# Substitutions in a minibinder against the Bacillus exosporium leader peptide

Target, the exosporium leader peptide from Bacillus: MSRYKKEPHIPFQCLIPLPESGTTGNTGLESAFRAIKTTDQSVSANVLSIITFETIEFDLNNEYDRTSTFSPQQDGVYLIIAAVTFEPTDISVNYVTQALISVNNSFIAGSDNFMGGNSGFLNAVNPSTIVQLQAGDVVRISASSSVAGQFLAVLSHFEVTRLPSPASNPSSPITISPSKINKQTFDKKL

Starting binder: NTKPISESELPDALPIGEQLLEMALRRNPDLSKEPILEFVMVDENGNRYTYFYDQKTGEESVIKE

The predicted pose of the binder on its target:
Amino acid sequence: MSRYKKEPHIPFQCLIPLPESGTTGNTGLESAFRAIKTTDQSVSANVLSIITFETIEFDLNNEYDRTSTFSPQQDGVYLIIAAVTFEPTDISVNYVTQALISVNNSFIAGSDNFMGGNSGFLNAVNPSTIVQLQAGDVVRISASSSVAGQFLAVLSHFEVTRLPSPASNPSSPITISPSKINKQTFDKKL
Amino acid sequence: NTKPISESELPDALPIGEQLLEMALRRNPDLSKEPILEFVMVDENGNRYTYFYDQKTGEESVIKE
């Protein structure tokens, strides 16, 4: 049953604007990436390691280095999500696993989970935060455990997305963010 | 082989100093009794570093292993 066969004929010189397809209120380039871990990473007890995420699922603005580091190409407010899954060498022990988000030389968020021995579960640690970043900032995930084991590929991932910002705000506050980034550091030639 | 390295030779993503100290001391207050604290770190390439902090003097040193 055709319900809409009465649609009008539109002449070649129609001046009626088409419906806008639209994103409104969003300034700046789309920025989002997700990488997953595809190799297990062995660790000794109490050693803080940078966690690698070797496989990119998507990287809309080419901001991830395919190993460990997200660097935004533009200033903004970003959501950062990580998961790091751990398995101890000796599954019978109690232990704590910690995962941390760093920006440049500072830890800015973290999570830690206690796991009891013989639980039958993997220990997934999920730090996340919303943070203001400058172009060229270095964002990484670090982790440690109180016992030796492996940071697993299973369920381990790293994502960042830039949140929408208001349409232009004249006269920024006097808050000064140091500019340290050369935008060309993320501008790859293909 | 171990050798001292400068702070500029450390990976940027492994923050050293006050945050590591604060987290360690809050987790185990008995560490305040140790004259020197050690932190072992591994970068994304698997390079292993040991950071030493002298709690009495505030002096720092790093060895790359």

All structures and effects on binding here are computational predictions, not measurements.

## Trial 1: Leu14→Ser, Val40→Ile, Val42→Leu

With Leu14→Ser, Val40→Ile and Val42→Leu, predicted binding is looser than for the reference, the best design so far, which remains the starting binder. In strand 1, binder Val40 and Val42 form backbone hydrogen bonds with target Leu48, and Val42 also with Ile50, while resting against target Val47 and Ser49. Leu14, in helix 1, has no stable contact. The variant cannot be placed reliably on the target. Larger side chains may disturb the strand pairing, but no substitution is tested alone.

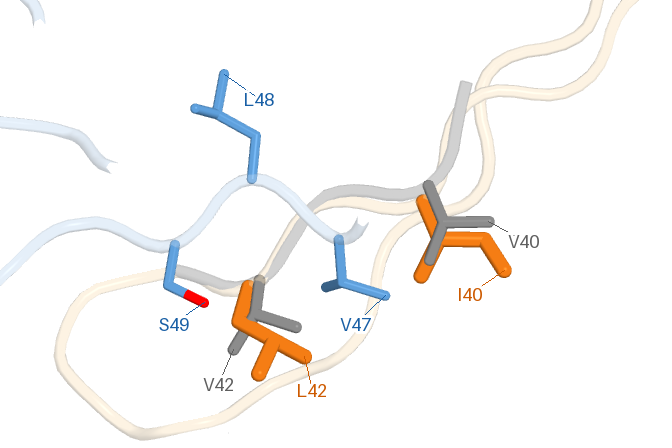
Val40→Ile and Val42→Leu beside target Val47, Leu48 and Ser49, with old side chains gray, new ones orange and target residues blue. These views use one predicted model apiece and draw its polar contacts as dashes; the text goes by what most predictions agree on, which may be fewer bonds.

## Trial 2: Asn28→Asp, Phe52→Tyr

Asn28→Asp with Phe52→Tyr yields a binder predicted to grip the target far more firmly, and it becomes the reference. Neither loop position 28 nor strand 2 position 52 holds a lasting target contact, before or after. The binder repositions, and its Gln19 gains a hydrogen bond to the backbone of target Asn105. Binder Pro15 and Leu20 lose their packing against target Asn105 and Phe107 respectively, and binder Glu44 loses its salt bridge to target Arg140. The added charge or hydroxyl may act indirectly, through the binder's own structure.

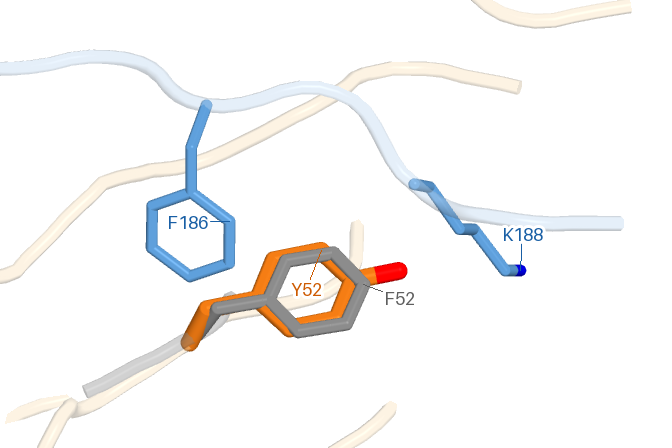
Phe52→Tyr near target Phe186 and Lys188, with the old binder overlaid on the new pose.

## Trial 3: Glu60→His

The computed verdict on Glu60→His is reduced binding, so the reference stands. This strand 3 position trades a negative charge for a mostly neutral ring, and neither side chain engages the target consistently. The pose moves, but the contacts do not explain the loss.

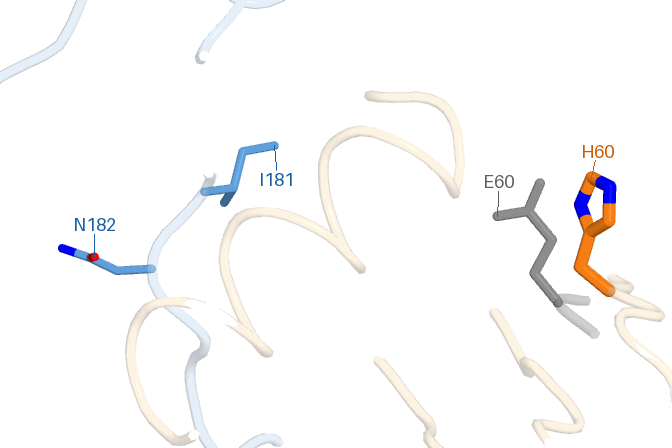
Glu60→His near target Ile181 and Asn182.

## Trial 4: Glu60→His, Ser61→Val, Glu65→Lys

With Glu60→His, Ser61→Val and Glu65→Lys installed, the design is expected to be an inferior binder, and it is set aside. In strand 3, binder Ser61 grazes target Phe186, whereas valine has no stable contact. Positions 60 and 65 stay unengaged. As the pose changes, binder Asp12 exchanges its hydrogen bond and packing with target Asn105 for a hydrogen bond involving backbone. That could contribute, although Glu60→His alone already sets this reference back.

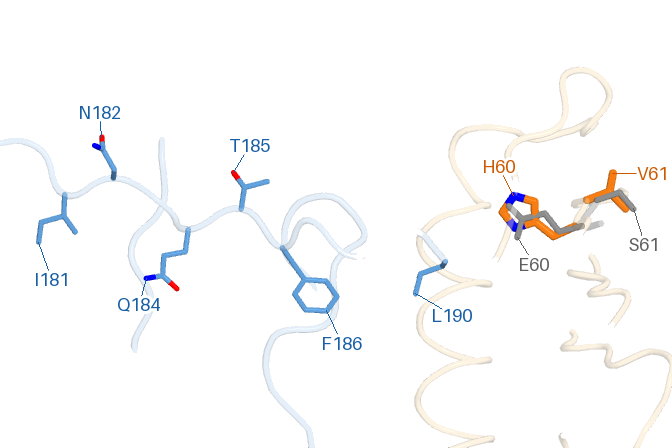
Glu60→His and Ser61→Val near target Ile181, Asn182, Gln184, Thr185 and Phe186.

## Trial 5: Ser6→Pro, Met23→Leu, Tyr52→Phe

Ser6→Pro, Met23→Leu and Tyr52→Phe give far looser modelled binding, and none is kept. Binder Met23, in helix 1, lies against target Phe107, a contact that leucine fails to maintain in the altered pose. Methionine's long, flexible side chain may reach the ring more easily than a branched one. However, Tyr52→Phe also undoes part of trial 2, and proline constrains the loop at position 6. Neither site contacts the target steadily, but either could share the blame.

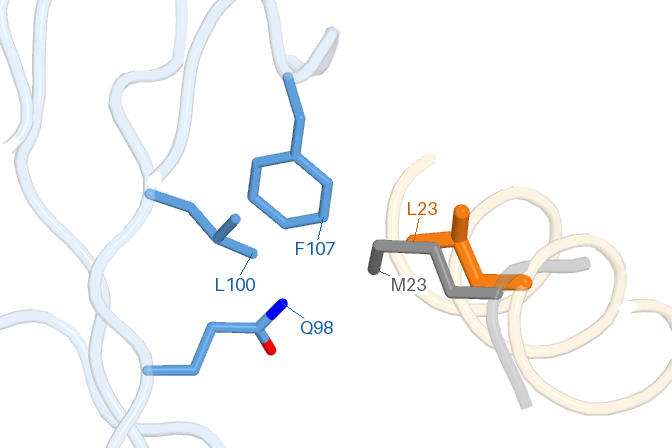
Met23→Leu beside target Gln98, Leu100 and Phe107.

## Trial 6: Asn1→Val

Asn1→Val yields a binder predicted to hold the target far less firmly, so Asn1 stays. Whether polar or hydrophobic, this terminal residue has no regular partner on the target. The binder nevertheless moves: its Leu20 regains packing against target Phe107, while its Gln19 loses the hydrogen bond to the backbone of target Asn105. This partly reverses the exchange in trial 2, suggesting that the hydrogen bond marks the more favorable pose. How the terminus causes the move is unclear.

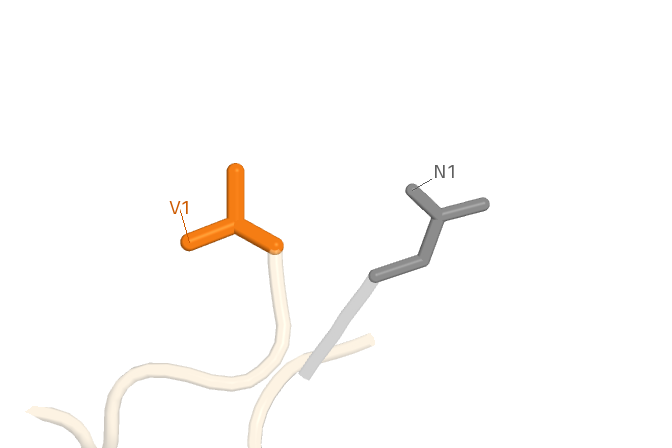
Asn1→Val, with the old binder overlaid on the new pose and no target residue close enough to draw.

## Trial 7: Glu18→Asp, Glu22→Ala

The computed verdict on Glu18→Asp with Glu22→Ala is greatly reduced binding, and the reference is retained. In helix 1, binder Glu18 only brushes target Ile181, and Glu22 has no persistent contact. No dependable pose emerges for the variant. Such sparse contacts do not account for so large a loss. Aspartate's lower helix propensity or the charge removed at position 22 might matter.

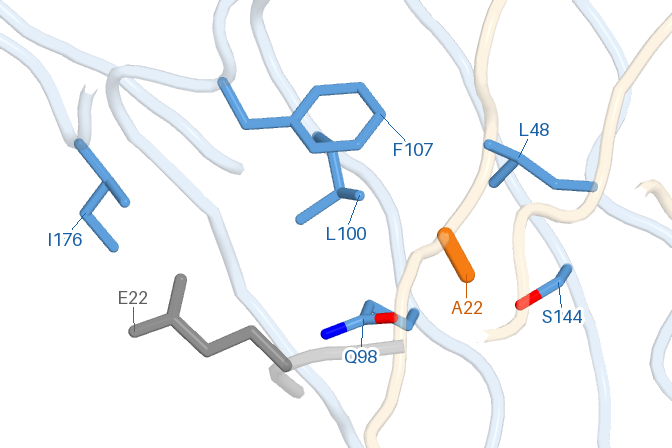
Glu22→Ala, overlaid on the earlier design's pose, with target residues including Leu48, Gln98, Leu100 and Phe107.

## Trial 8: Pro15→Gln

With Pro15→Gln installed, the design is expected to be a superior binder, and it becomes the reference. Binder Pro15, in helix 1, makes only glancing contact with target Asn105. In the adjusted pose, glutamine packs against Asn105 and hydrogen-bonds to the backbone of target Asn104. Its longer, amide-tipped side chain plausibly suits this polar loop, since it offers hydrogen bonds that proline's ring cannot. Removing proline may also help the helix.

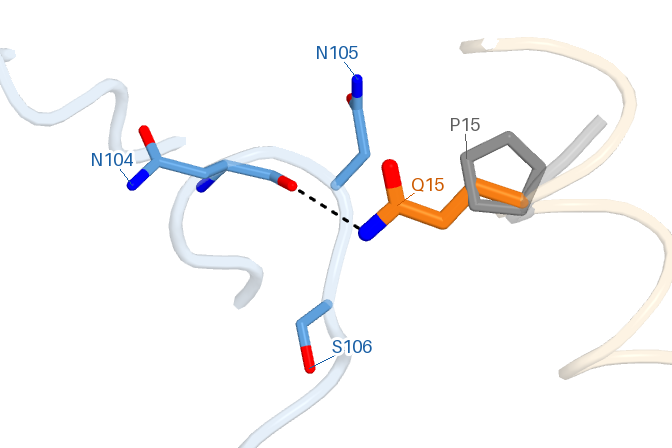
Pro15→Gln beside target Asn104, Asn105 and Ser106, with the old binder overlaid on the new pose.

## Trial 9: Gln15→Glu, Arg27→Leu, Tyr51→Phe

Gln15→Glu, Arg27→Leu and Tyr51→Phe make predicted binding looser, so the reference holds. The pose changes, and binder Glu15 still lies against target Asn105 but lacks the hydrogen bond to the Asn104 backbone. Glutamate has glutamine's shape without its hydrogen bond donor, which may be the difference. Binder Arg27, in helix 1, also gives up a marginal contact with target Gln98, while position 51 in strand 2 remains unengaged. The three effects cannot be separated.

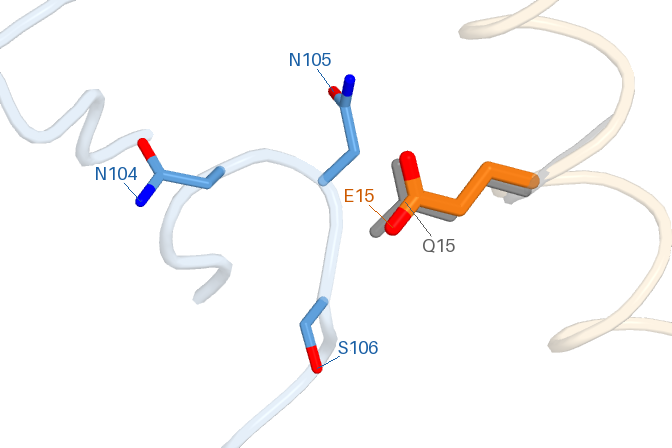
Gln15→Glu beside target Asn104, Asn105 and Ser106.

## Trial 10: Ile16→Lys

Ile16→Lys yields a binder modelled to grip far less firmly, and it is dropped. Binder Ile16, in helix 1, nestles against target Asn105 and Phe107, and with lysine the complex has no reliable arrangement. A likely reason is that lysine replaces a branched hydrophobic surface beside the aromatic ring with a charge that is costly to bury.

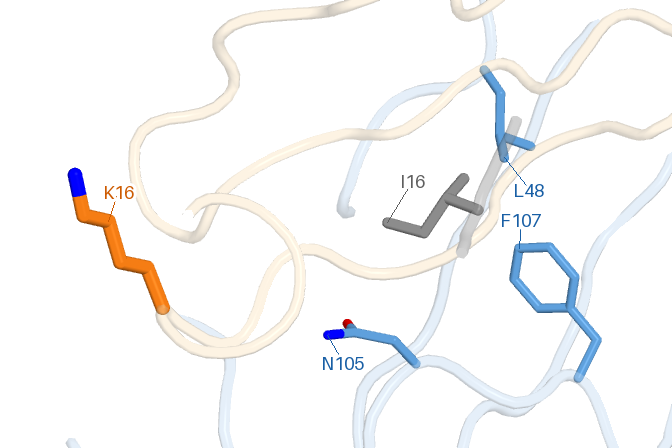
Ile16→Lys, overlaid on the earlier design's pose, beside target Leu48, Asn105 and Phe107.

## Trial 11: Ser8→Glu, Leu21→Ala

The computed verdict on Ser8→Glu with Leu21→Ala is essentially unchanged binding, and the pair is not adopted. Both positions lie in helix 1 and lack stable target contacts in either form, which may be why the added charge and reduced bulk are tolerated together.

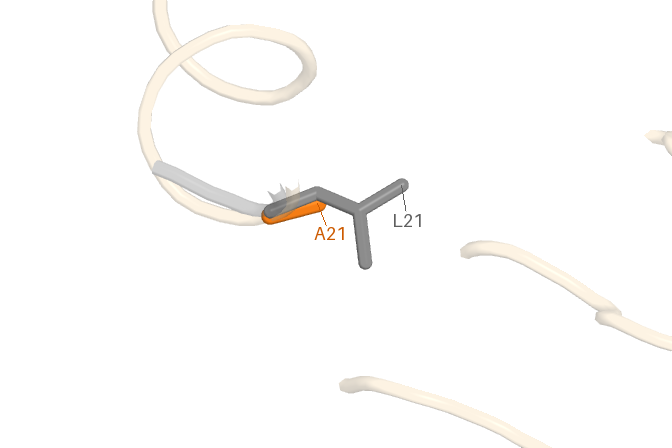
Leu21→Ala, with no target residue close enough to draw.

## Trial 12: Ile63→Val

With Ile63→Val installed, the design is expected to be a roughly equivalent binder, so the reference stays. This strand 3 residue has no regular target partner before or after. Valine is one carbon smaller but keeps the branched, hydrophobic character that suits a strand, so probably little is disturbed.

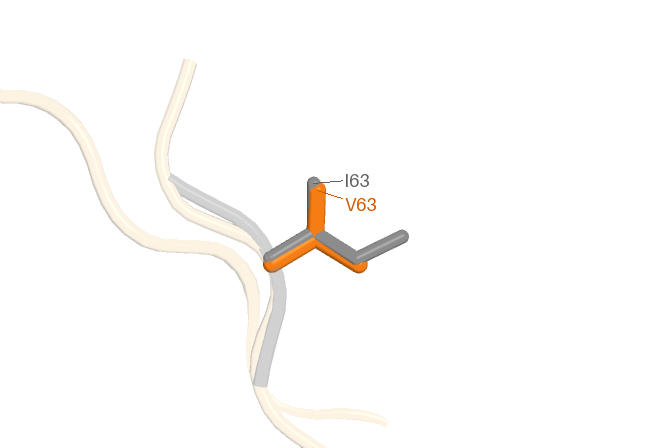
Ile63→Val, with no target residue within drawing range.

## Trial 13: Gln15→Leu, Leu25→Trp, Arg26→Tyr

Gln15→Leu, Leu25→Trp and Arg26→Tyr, all in helix 1, give far looser predicted binding and are discarded. Binder Leu15 merely skims target Asn104, Asn105 and Ser106 in the resulting pose, and its side chain cannot form glutamine's hydrogen bond. Together with trials 8 and 9, this suggests that the loop prefers an amide here. The new aromatics at positions 25 and 26 find no lasting target contact, although their bulk may contribute indirectly.

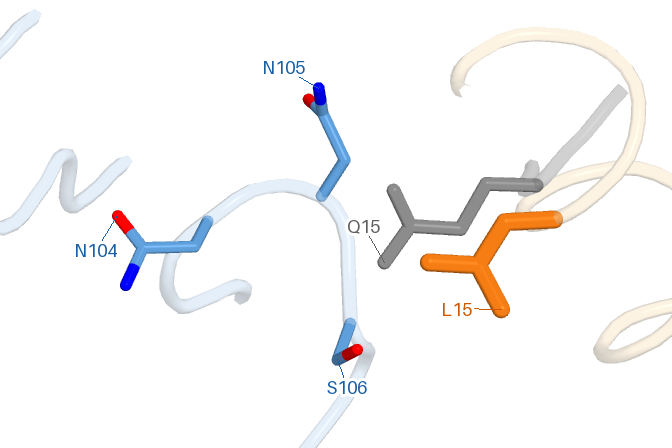
Gln15→Leu beside target Asn104, Asn105 and Ser106.

## Trial 14: Pro11→Ala, Leu21→Ala, Arg48→Thr

Pro11→Ala, Leu21→Ala and Arg48→Thr yield a binder predicted to grip more firmly, and all three enter the reference. Binder Arg48, in strand 2, has a faint contact with target Ser44. The binder settles differently, but none of the new residues engages the target steadily, so direct contacts do not explain the gain. Alanine may suit helix 1 better than proline, and threonine favors strands. Leu21→Ala is part of the neutral pair in trial 11, but no member of this trio is isolated.

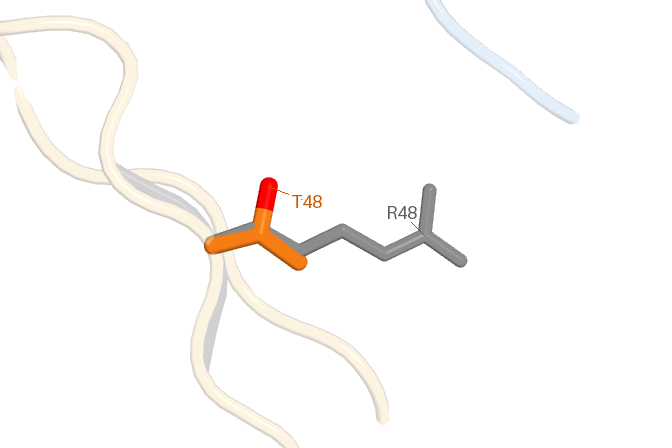
Arg48→Thr, with the old binder overlaid on the new pose and no target residue near enough to show.

## Trial 15: Glu44→Arg, Ile63→Ala

The computed verdict on Glu44→Arg with Ile63→Ala is reduced binding, and neither is carried forward. Binder Glu44, in a loop, rests against target Ile50, Thr67 and Ser68 and, in this reference, again forms a salt bridge with target Arg140. Arginine keeps the Ile50 contact, pairs with target Asp65 and hydrogen-bonds to target Thr67, Ser68 and Thr69, but brings its positive charge close to Arg140. Repulsion may outweigh the new bonds in this shifted pose. Ile63→Ala, though outside the interface, could also destabilize strand 3.

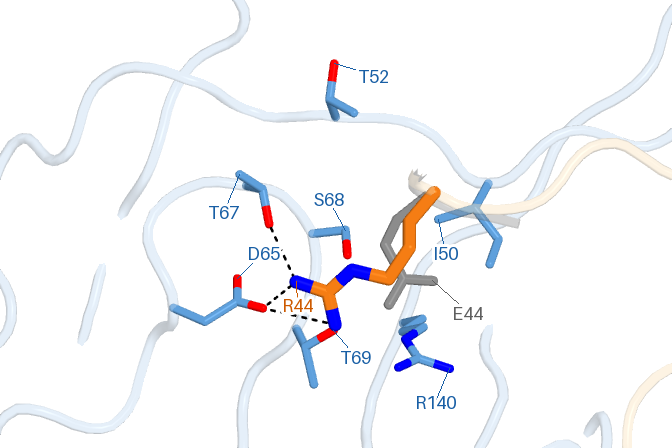
Glu44→Arg among target Ile50, Asp65, Thr67, Ser68, Thr69 and Arg140.

## Trial 16: Glu60→His

With Glu60→His installed on the current reference, the design is expected to be about an equivalent binder, so Glu60 stays. The pose moves, and again neither residue holds a target contact. The same substitution is unfavorable in trial 3, so its effect appears to depend on the rest of the sequence.

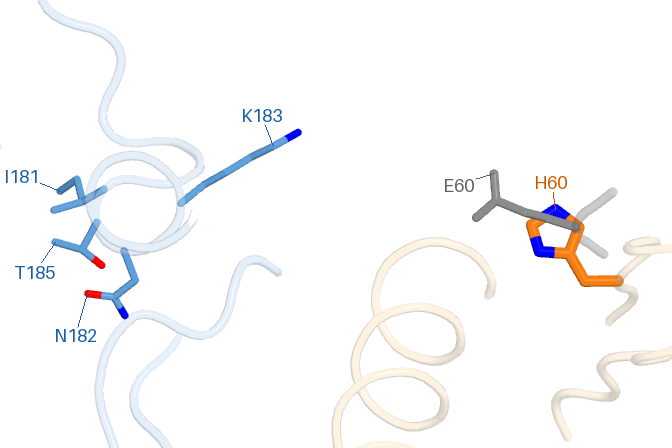
Glu60→His near target Ile181, Asn182, Lys183 and Thr185.

## The resulting design

The best design is that of trial 14, with far better predicted binding than the start and a confidently modelled interface. It carries Pro11→Ala, Pro15→Gln, Leu21→Ala, Asn28→Asp, Arg48→Thr and Phe52→Tyr.

Final binder: NTKPISESELADALQIGEQLAEMALRRDPDLSKEPILEFVMVDENGNTYTYYYDQKTGEESVIKE

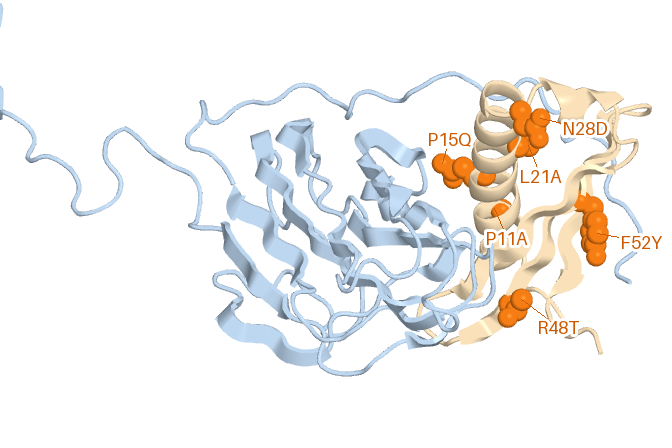
The whole final complex, with the target pale blue, the binder pale orange and side chains that differ from the start as orange spheres.

## What this target wants from a binder

The predictions favor a helix that presents polar side chains to the target's Asn104–Asn105 loop and hydrophobic ones to the neighboring strands. Binder Asp12 hydrogen-bonds to target Asn105, while binder Gln15 and Gln19 reach the target backbone at Asn104, Asn105 and Phe107. Binder Ile16 and Met23 cover target Phe107, and binder Leu20 meets target Leu48. Single substitutions give the clearest support to glutamine at 15 and a hydrophobic residue at 16.

The favored designs also keep binder Val40 and Val42 paired with the target strand from Leu48 to Ile50, and an acidic residue at binder position 44 near target Arg140.

The predictions argue against lysine at binder position 16 and, less certainly because other substitutions accompany them, against glutamate or leucine at 15, leucine at 23, larger side chains at 40 and 42, and arginine at 44. Even outside the interface, they favor keeping binder Asn1 and the pair Asp28 and Tyr52, so a residue without target contacts is not necessarily free to change.